Researcher: The target is a PqqD family protein from unclassified Bacillota: MMQQLTLEMVIRRKKEISAADLGMEVAMLNEENGMYYALGEVGTRIWQLIENEVSIKTIVEQLLLEYEVEKDECEKDVFAFMDKMVASKLVYISNCI
The starting nanobody, numbered sequentially along its chain, is: QVQLVESGGGLVQAGGSLRLACIASGRTDYKYAAAWFRQAPGKEREFVAAITWSGGVIYYGESVKGRFTISRDNAKNTVYLQMNRLKPEDTAVYFCAAERVLEIVSVSEEEYDFWGQGTQVTVSS

This is the structural model for those sequences.
Amino acid sequence: MMQQLTLEMVIRRKKEISAADLGMEVAMLNEENGMYYALGEVGTRIWQLIENEVSIKTIVEQLLLEYEVEKDECEKDVFAFMDKMVASKLVYISNCI
Amino acid sequence: QVQLVESGGGLVQAGGSLRLACIASGRTDYKYAAAWFRQAPGKEREFVAAITWSGGVIYYGESVKGRFTISRDNAKNTVYLQMNRLKPEDTAVYFCAAERVLEIVSVSEEEYDFWGQGTQVTVSS
Repeated sequence: MMQQLTLEMVIRRKKEISAADLGMEVAMLNEENGMYYALGEVGTRIWQLIENEVSIKTIVEQLLLEYEVEKDECEKDVFAFMDKMVASKLVYISNCI
Repeated sequence: QVQLVESGGGLVQAGGSLRLACIASGRTDYKYAAAWFRQAPGKEREFVAAITWSGGVIYYGESVKGRFTISRDNAKNTVYLQMNRLKPEDTAVYFCAAERVLEIVSVSEEEYDFWGQGTQVTVSS
């Protein structure tokens, strides 16, 4: 069911998502499936980073600058996060080459 | 690895109250989003309530809104469900669930990676 993500893939927000920016958190409604989501502090930071389309590699690089985390752990967590965002239909992905 | 243990279930008369607790142990140095789900015999698991790590975002299922309150005490690694004005239809096994990867909170059970074993709540007339 899950597509294998790579660092070169580009992420962009779906425009159909209603979001309320609460500072360190964001509350979201996906109007296509009627489901509610909220992102915690780091997820909200990632949401902010994808305000304009951006590669997964760029997301990882920025998080490594901002948080004290090992590169491999950060990559694993970002991939898991993006799998969930795609499955929840909150973002689009593409191979941008 | 996060381990979740529910407590506080039991038998209560309709109109009564119970307070459930979900205690996290193991690798608890991470922030996590938490939720309560319940499952009555022969039914699908139903969303009850969810809360972000900070407590800044909270969701309730329609059937419990106004009667149940989710809260948390992060110093104790514990999430609570205060259940008031209980009805026989609230009878179910209540499960605590957690999402550790970047604190995604959702009404959908697929978003939660860790689950407790459940605690029985029985509401009698």

Modeller: All structures and binding effects discussed here are computed predictions, not measurements.

Researcher: What does V57L/Y59L/S106L do to the starting binder?

Modeller: Predicted affinity is lower. In the starting design, our reference, CDR2 residue V57 rests on target E25 and A38. Binder Y59 lies against target Y36, Y37 and A38 and hydrogen-bonds to the Y37 backbone, while S106 in CDR3 touches target Y37. The mutant has no reliable pose. Losing the tyrosine's ring and hydroxyl may matter, but the changes can't be separated.

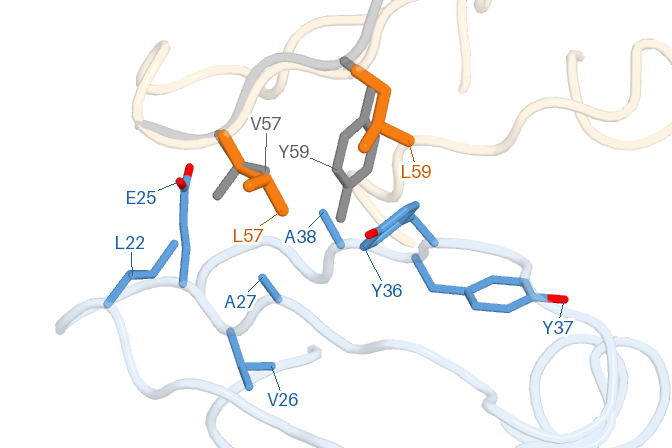
V57L and Y59L near target E25, Y36, Y37 and A38, with old side chains gray, new ones orange and target residues blue. In every panel, a dashed line is a polar contact in that particular model; only those that persist from model to model count as bonds in the text.

Researcher: How about E103F/V107T/E110N, in CDR3?

Modeller: Predicted affinity is about the same. Binder F103 keeps the glutamate's packing and backbone-to-backbone hydrogen bond with target G40, and its ring finds no new partner. Binder T107 trades valine's contact with target M35 for packing and hydrogen bonds with target Y36, and S108 now touches M35. Position 110 makes no lasting contact either way. The reference stays.

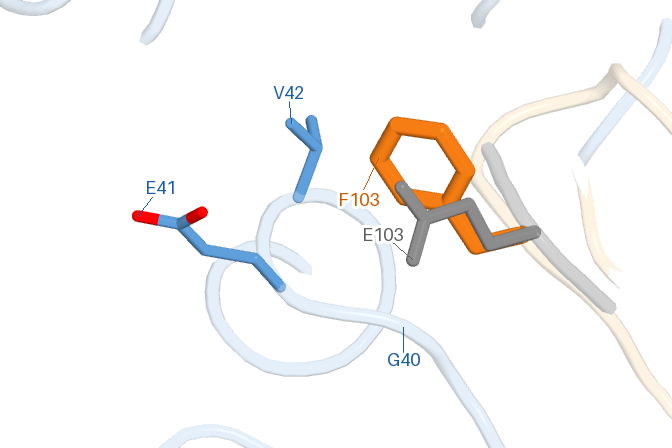
E103F beside target G40, E41 and V42.

Researcher: And G56L, in CDR2?

Modeller: It is predicted to be harmless, with no gain. Leucine only grazes target L22 and E25, as glycine does, so the added carbon seems to find little to bury itself against. It isn't kept.

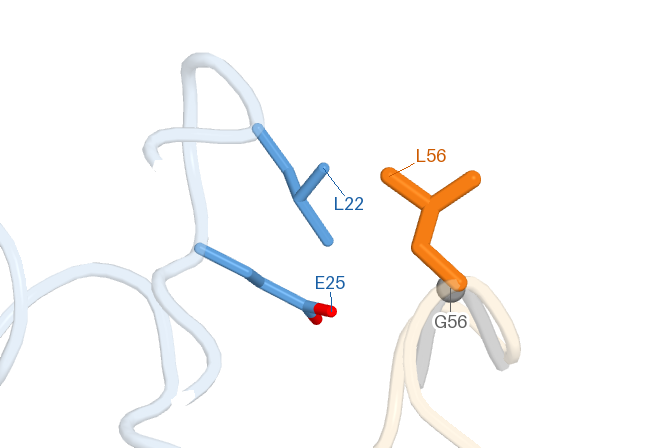
G56L near target L22 and E25.

Researcher: What happens with E99Y/E103Y/V107F?

Modeller: This mutant is predicted to bind more weakly. In the reference, these CDR3 positions supply E99's salt bridge to target K84, E103's backbone bond to target G40 and V107's contact with target M35. Tyrosine can't replace that charge pairing, and the rings may crowd the loop, but without a dependable pose both ideas are guesses.

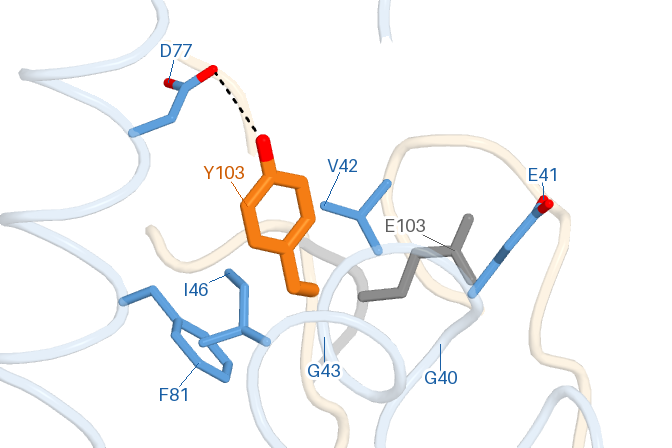
E103Y with target G40, V42, G43, I46, D77 and F81.

Researcher: What about V57A/L102V/S108F?

Modeller: The predicted effect is negative, and the binder's placement becomes uncertain. Alanine shortens the side chain resting on target E25 and A38, and valine shortens CDR3's L102, which sits against V42 and F81 on the target's helices. Phenylalanine adds bulk where binder S108 just brushes target M35. Lost packing or crowding could be responsible.

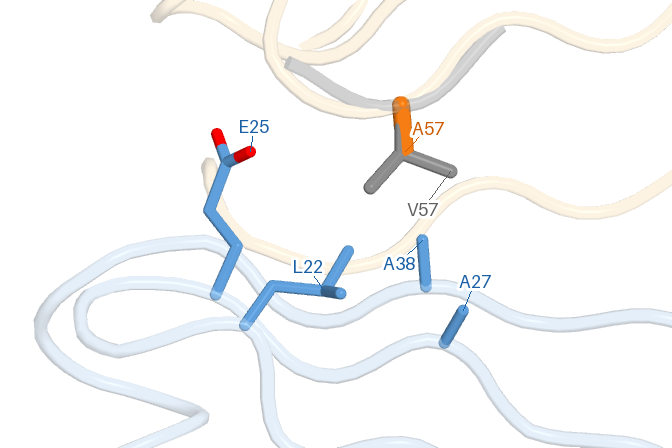
V57A, overlaid on the reference pose, near target L22, E25, A27 and A38.

Researcher: How does I104F fare, in CDR3?

Modeller: Predicted affinity is essentially unchanged. Isoleucine contacts target F81 and K84. The ring keeps K84, leaves F81 and reaches target Y37, L39, M85 and L90, while binder V57 picks up target A27. This largely hydrophobic patch between strand and helix evidently accepts a ring, but the wider contact brings no advantage, so the reference keeps isoleucine.

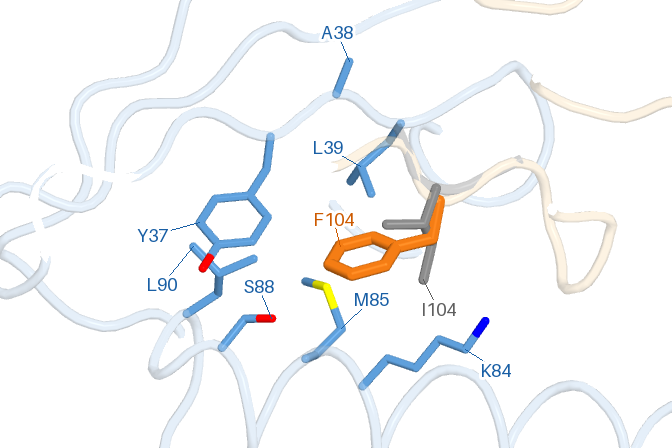
I104F among target Y37, L39, K84, M85 and L90.

Researcher: What does S54F/G56D/L102Y give?

Modeller: Lower predicted affinity, with no trustworthy pose. In CDR2, S54F removes the hydroxyl that hydrogen-bonds to target E25, and G56D puts a negative charge near that same glutamate. Tyrosine also brings a larger, more polar group to where binder L102 meets target V42 and F81. Any of these could contribute.

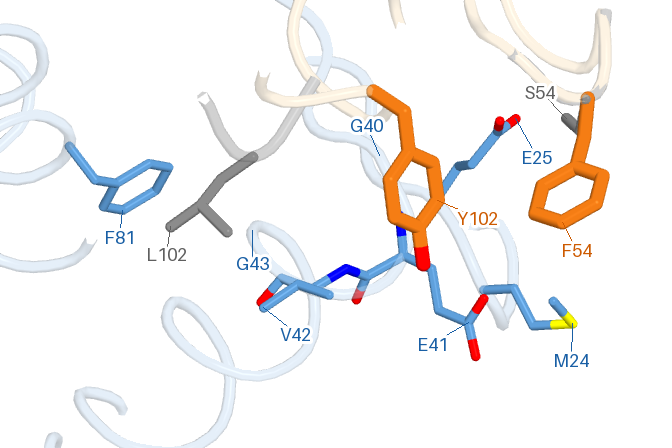
L102Y and S54F, overlaid on the reference pose, with target E25, V42 and F81.

Researcher: And S108D alone?

Modeller: It is predicted to bind more tightly. Where serine barely reaches target M35, aspartate settles against it. The loop's other contacts rearrange too: binder L102 leaves target V42 for L39, K84 and M85, and binder I104 lets go of target F81 and K84. The aspartate forms no salt bridge, so a better seated CDR3 is a possible explanation. S108D becomes the reference.

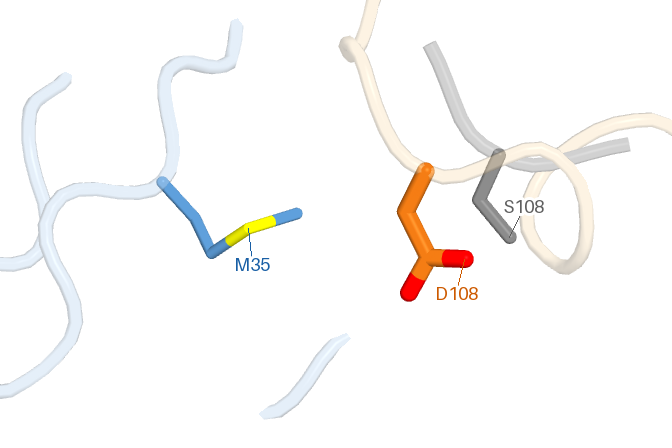
S108D beside target M35.

Researcher: On that background, what does V57I do?

Modeller: The predicted effect is neutral. Binder V57 now touches only target A38, and isoleucine extends that to L22, E25 and A27. Meanwhile, binder E99 loses its salt bridge to target K84, which may offset the extra packing. Valine stays.

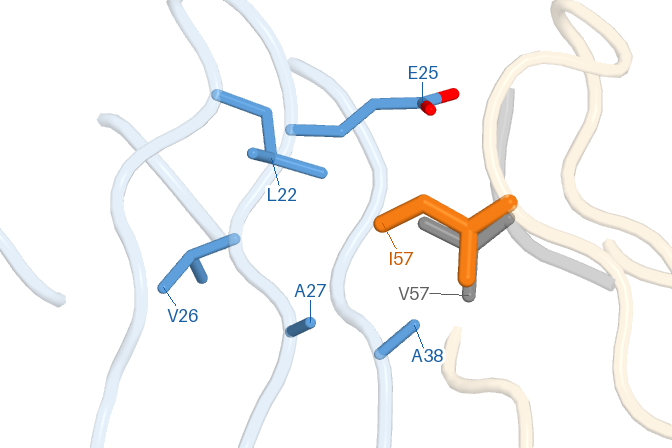
V57I with target L22, E25, A27 and A38.

Researcher: What about E103W?

Modeller: Predicted affinity is much lower. Binder E103 lies against target G40 and bonds to it through the backbone, whereas the tryptophan mutant has no reliable pose. Perhaps the loop, with these neighbouring residues, can't place so large a ring while holding that bond. Size alone is an incomplete explanation, since phenylalanine was tolerated in an earlier mutant.

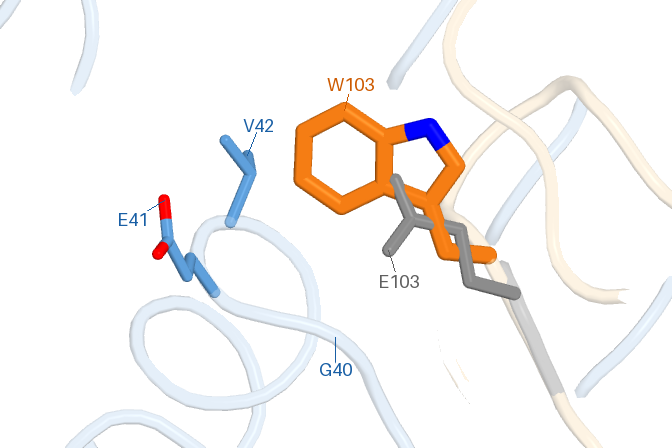
E103W beside target G40, E41 and V42.

Researcher: And Y59A?

Modeller: That is predicted to be harmful, and the pose becomes uncertain. Alanine removes both the ring lying on target Y36 and Y37 and the hydroxyl that bonds to the Y37 backbone. Because this is a lone change, it suggests that binder Y59 helps anchor CDR2 to the strand, though it doesn't separate ring from hydroxyl.

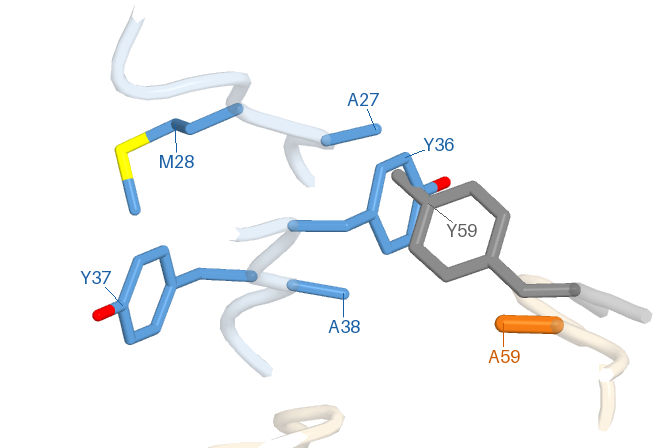
Y59A near target Y36, Y37 and A38.

Researcher: What does E111N do, in CDR3?

Modeller: Predicted affinity hardly moves. Asparagine retains the backbone hydrogen bond to target K84, but gives up glutamate's salt bridge to that lysine and its hydrogen bond and packing with target S88. Binder L102 and I104 return to their starting contacts. The charge at 111 therefore looks dispensable here, although the reference keeps it.

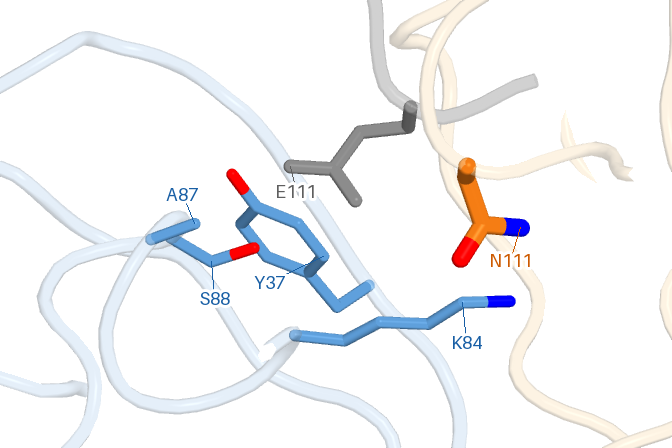
E111N near target Y37, K84 and S88.

Researcher: How does E103W/I104F/V107T come out?

Modeller: It is predicted to bind more weakly. The reference has binder E103 on target G40, I104 on target Y37 and L39, and V107 on target M35. The mutant can't be placed with confidence. I104F and V107T each appeared in neutral mutants, so tryptophan is the likeliest cause, and these partners don't rescue it.

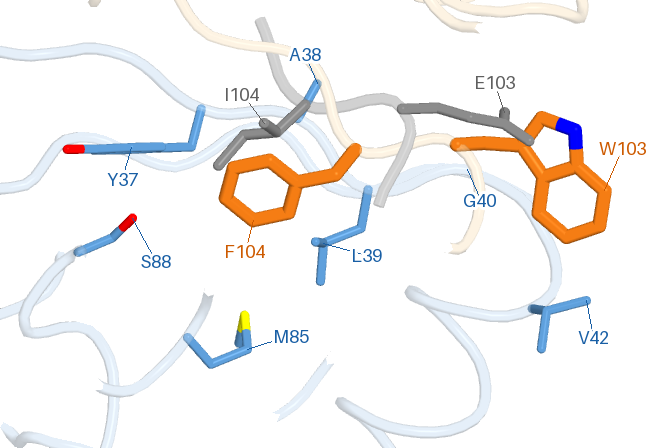
I104F and E103W with target Y37, L39, G40, V42 and M85.

Researcher: What about K31R/G56V/V57S?

Modeller: The predicted effect is negative. Binder K31, in CDR1, forms a salt bridge with target E41, and arginine keeps the charge but alters its shape. Valine restricts the backbone at binder G56, near target E25, and serine weakens the hydrophobic character of V57, which rests on target A38. With no dependable pose, the cause stays open.

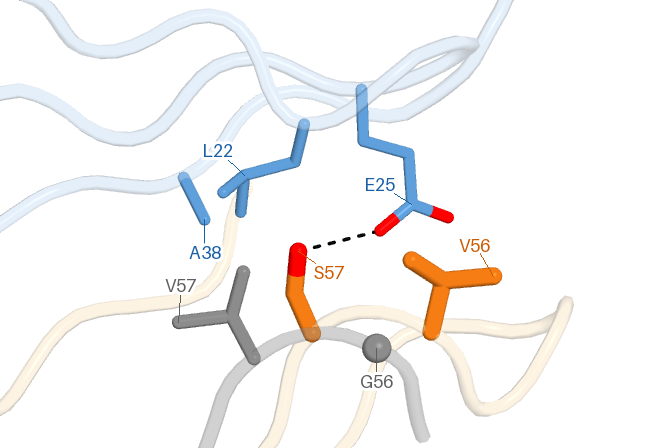
V57S and G56V near target L22, E25 and A38.

Researcher: And S54Y/L102R/S106G?

Modeller: Predicted affinity is lower, and no clear pose emerges. Arginine puts a positive charge where binder L102 nestles among target L39, F81, M85 and the likewise positive K84. The other changes replace small serines: binder S54 bonds to target E25, and S106 touches target Y37 and bonds to the Y36 backbone. Repulsion and lost polar contacts are plausible, but neither is isolated.

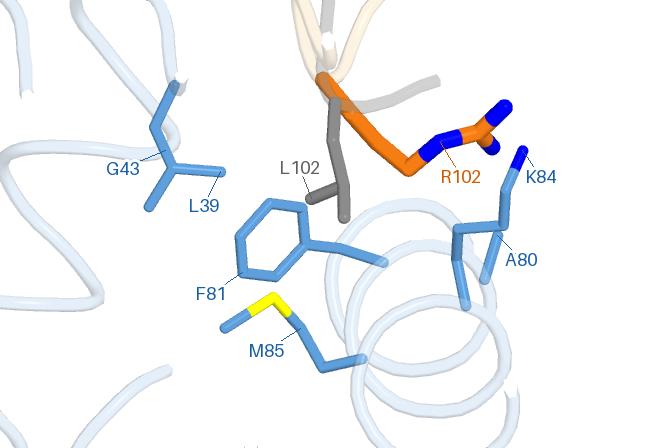
L102R among target L39, F81, K84 and M85.

Researcher: What happens with L102P/E103W/V105L?

Modeller: This mutant is predicted to bind much more tightly. The pose shifts, and binder P102 gives up leucine's contacts, including a backbone bond to target G40, to rest on target D77. Binder W103 keeps its own backbone bond to G40 and now fits among V42, G43, I46, D77, V78 and F81 on the target's helices, a mostly nonpolar pocket suited to a broad ring. Binder L105 preserves valine's packing and backbone bond with target A38.

In CDR1, D29 gains a salt bridge and a backbone hydrogen bond with target K76, and Y30 leans on that lysine. Binder K31 exchanges target E41 for E73 and D77, while binder T52 loses target E25.

Tryptophan alone was predicted to be very harmful, so its context matters. Proline may shape the loop and vacate room for the ring, but no mutant separates it from V105L. All three changes are kept.

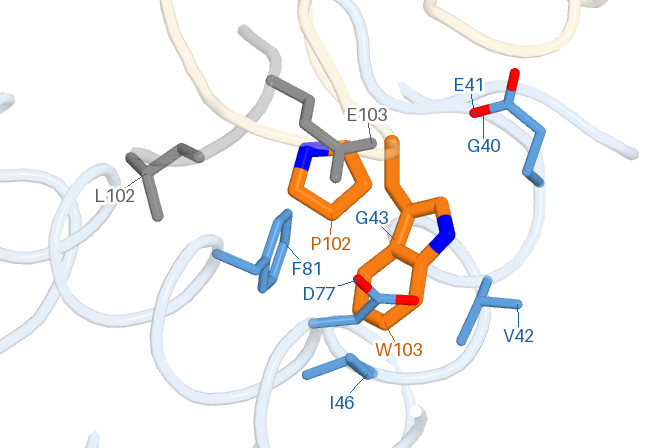
E103W and L102P, with the old binder overlaid on the new pose, near target G40, V42, G43, I46, D77 and F81.

Researcher: Which design is best overall?

Modeller: The one carrying L102P/E103W/V105L/S108D, with a confidently modelled interface and much higher predicted affinity than the start.

Its sequence is: QVQLVESGGGLVQAGGSLRLACIASGRTDYKYAAAWFRQAPGKEREFVAAITWSGGVIYYGESVKGRFTISRDNAKNTVYLQMNRLKPEDTAVYFCAAERVPWILSVDEEEYDFWGQGTQVTVSS

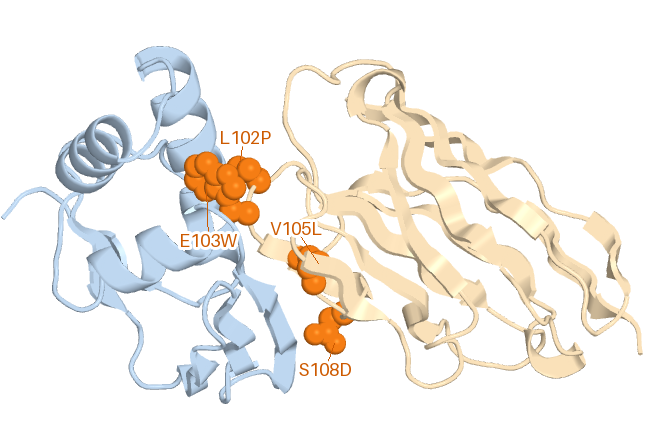
The whole final complex, with the target pale blue, the binder pale orange and side chains that differ from the start as orange spheres.

Researcher: So what does this target want from a binder?

Modeller: The predictions favor a CDR3 that pairs its backbone with target A38 and G40, through binder positions 105 and 103, and fills the helical pocket with W103, accompanied by P102 and L105. They favor a hydrophobic side chain at binder 104 against target Y37 and L39, aspartate at 108 beside target M35, and tyrosine at 59 on the strand around target Y36. Complementary charges surround this core: binder D29 with target K76, K31 with target E73 and D77, and E99 and E111 with target K84, though E111's charge seemed optional before the pose shifted.

They argue against trimming binder Y59 or introducing W103 without its accompanying loop changes. More tentatively, since these came only in combinations, avoid rings at binder 54 and arginine or tyrosine at 102. Simply enlarging binder 56, 57 or 104 brings no predicted gain.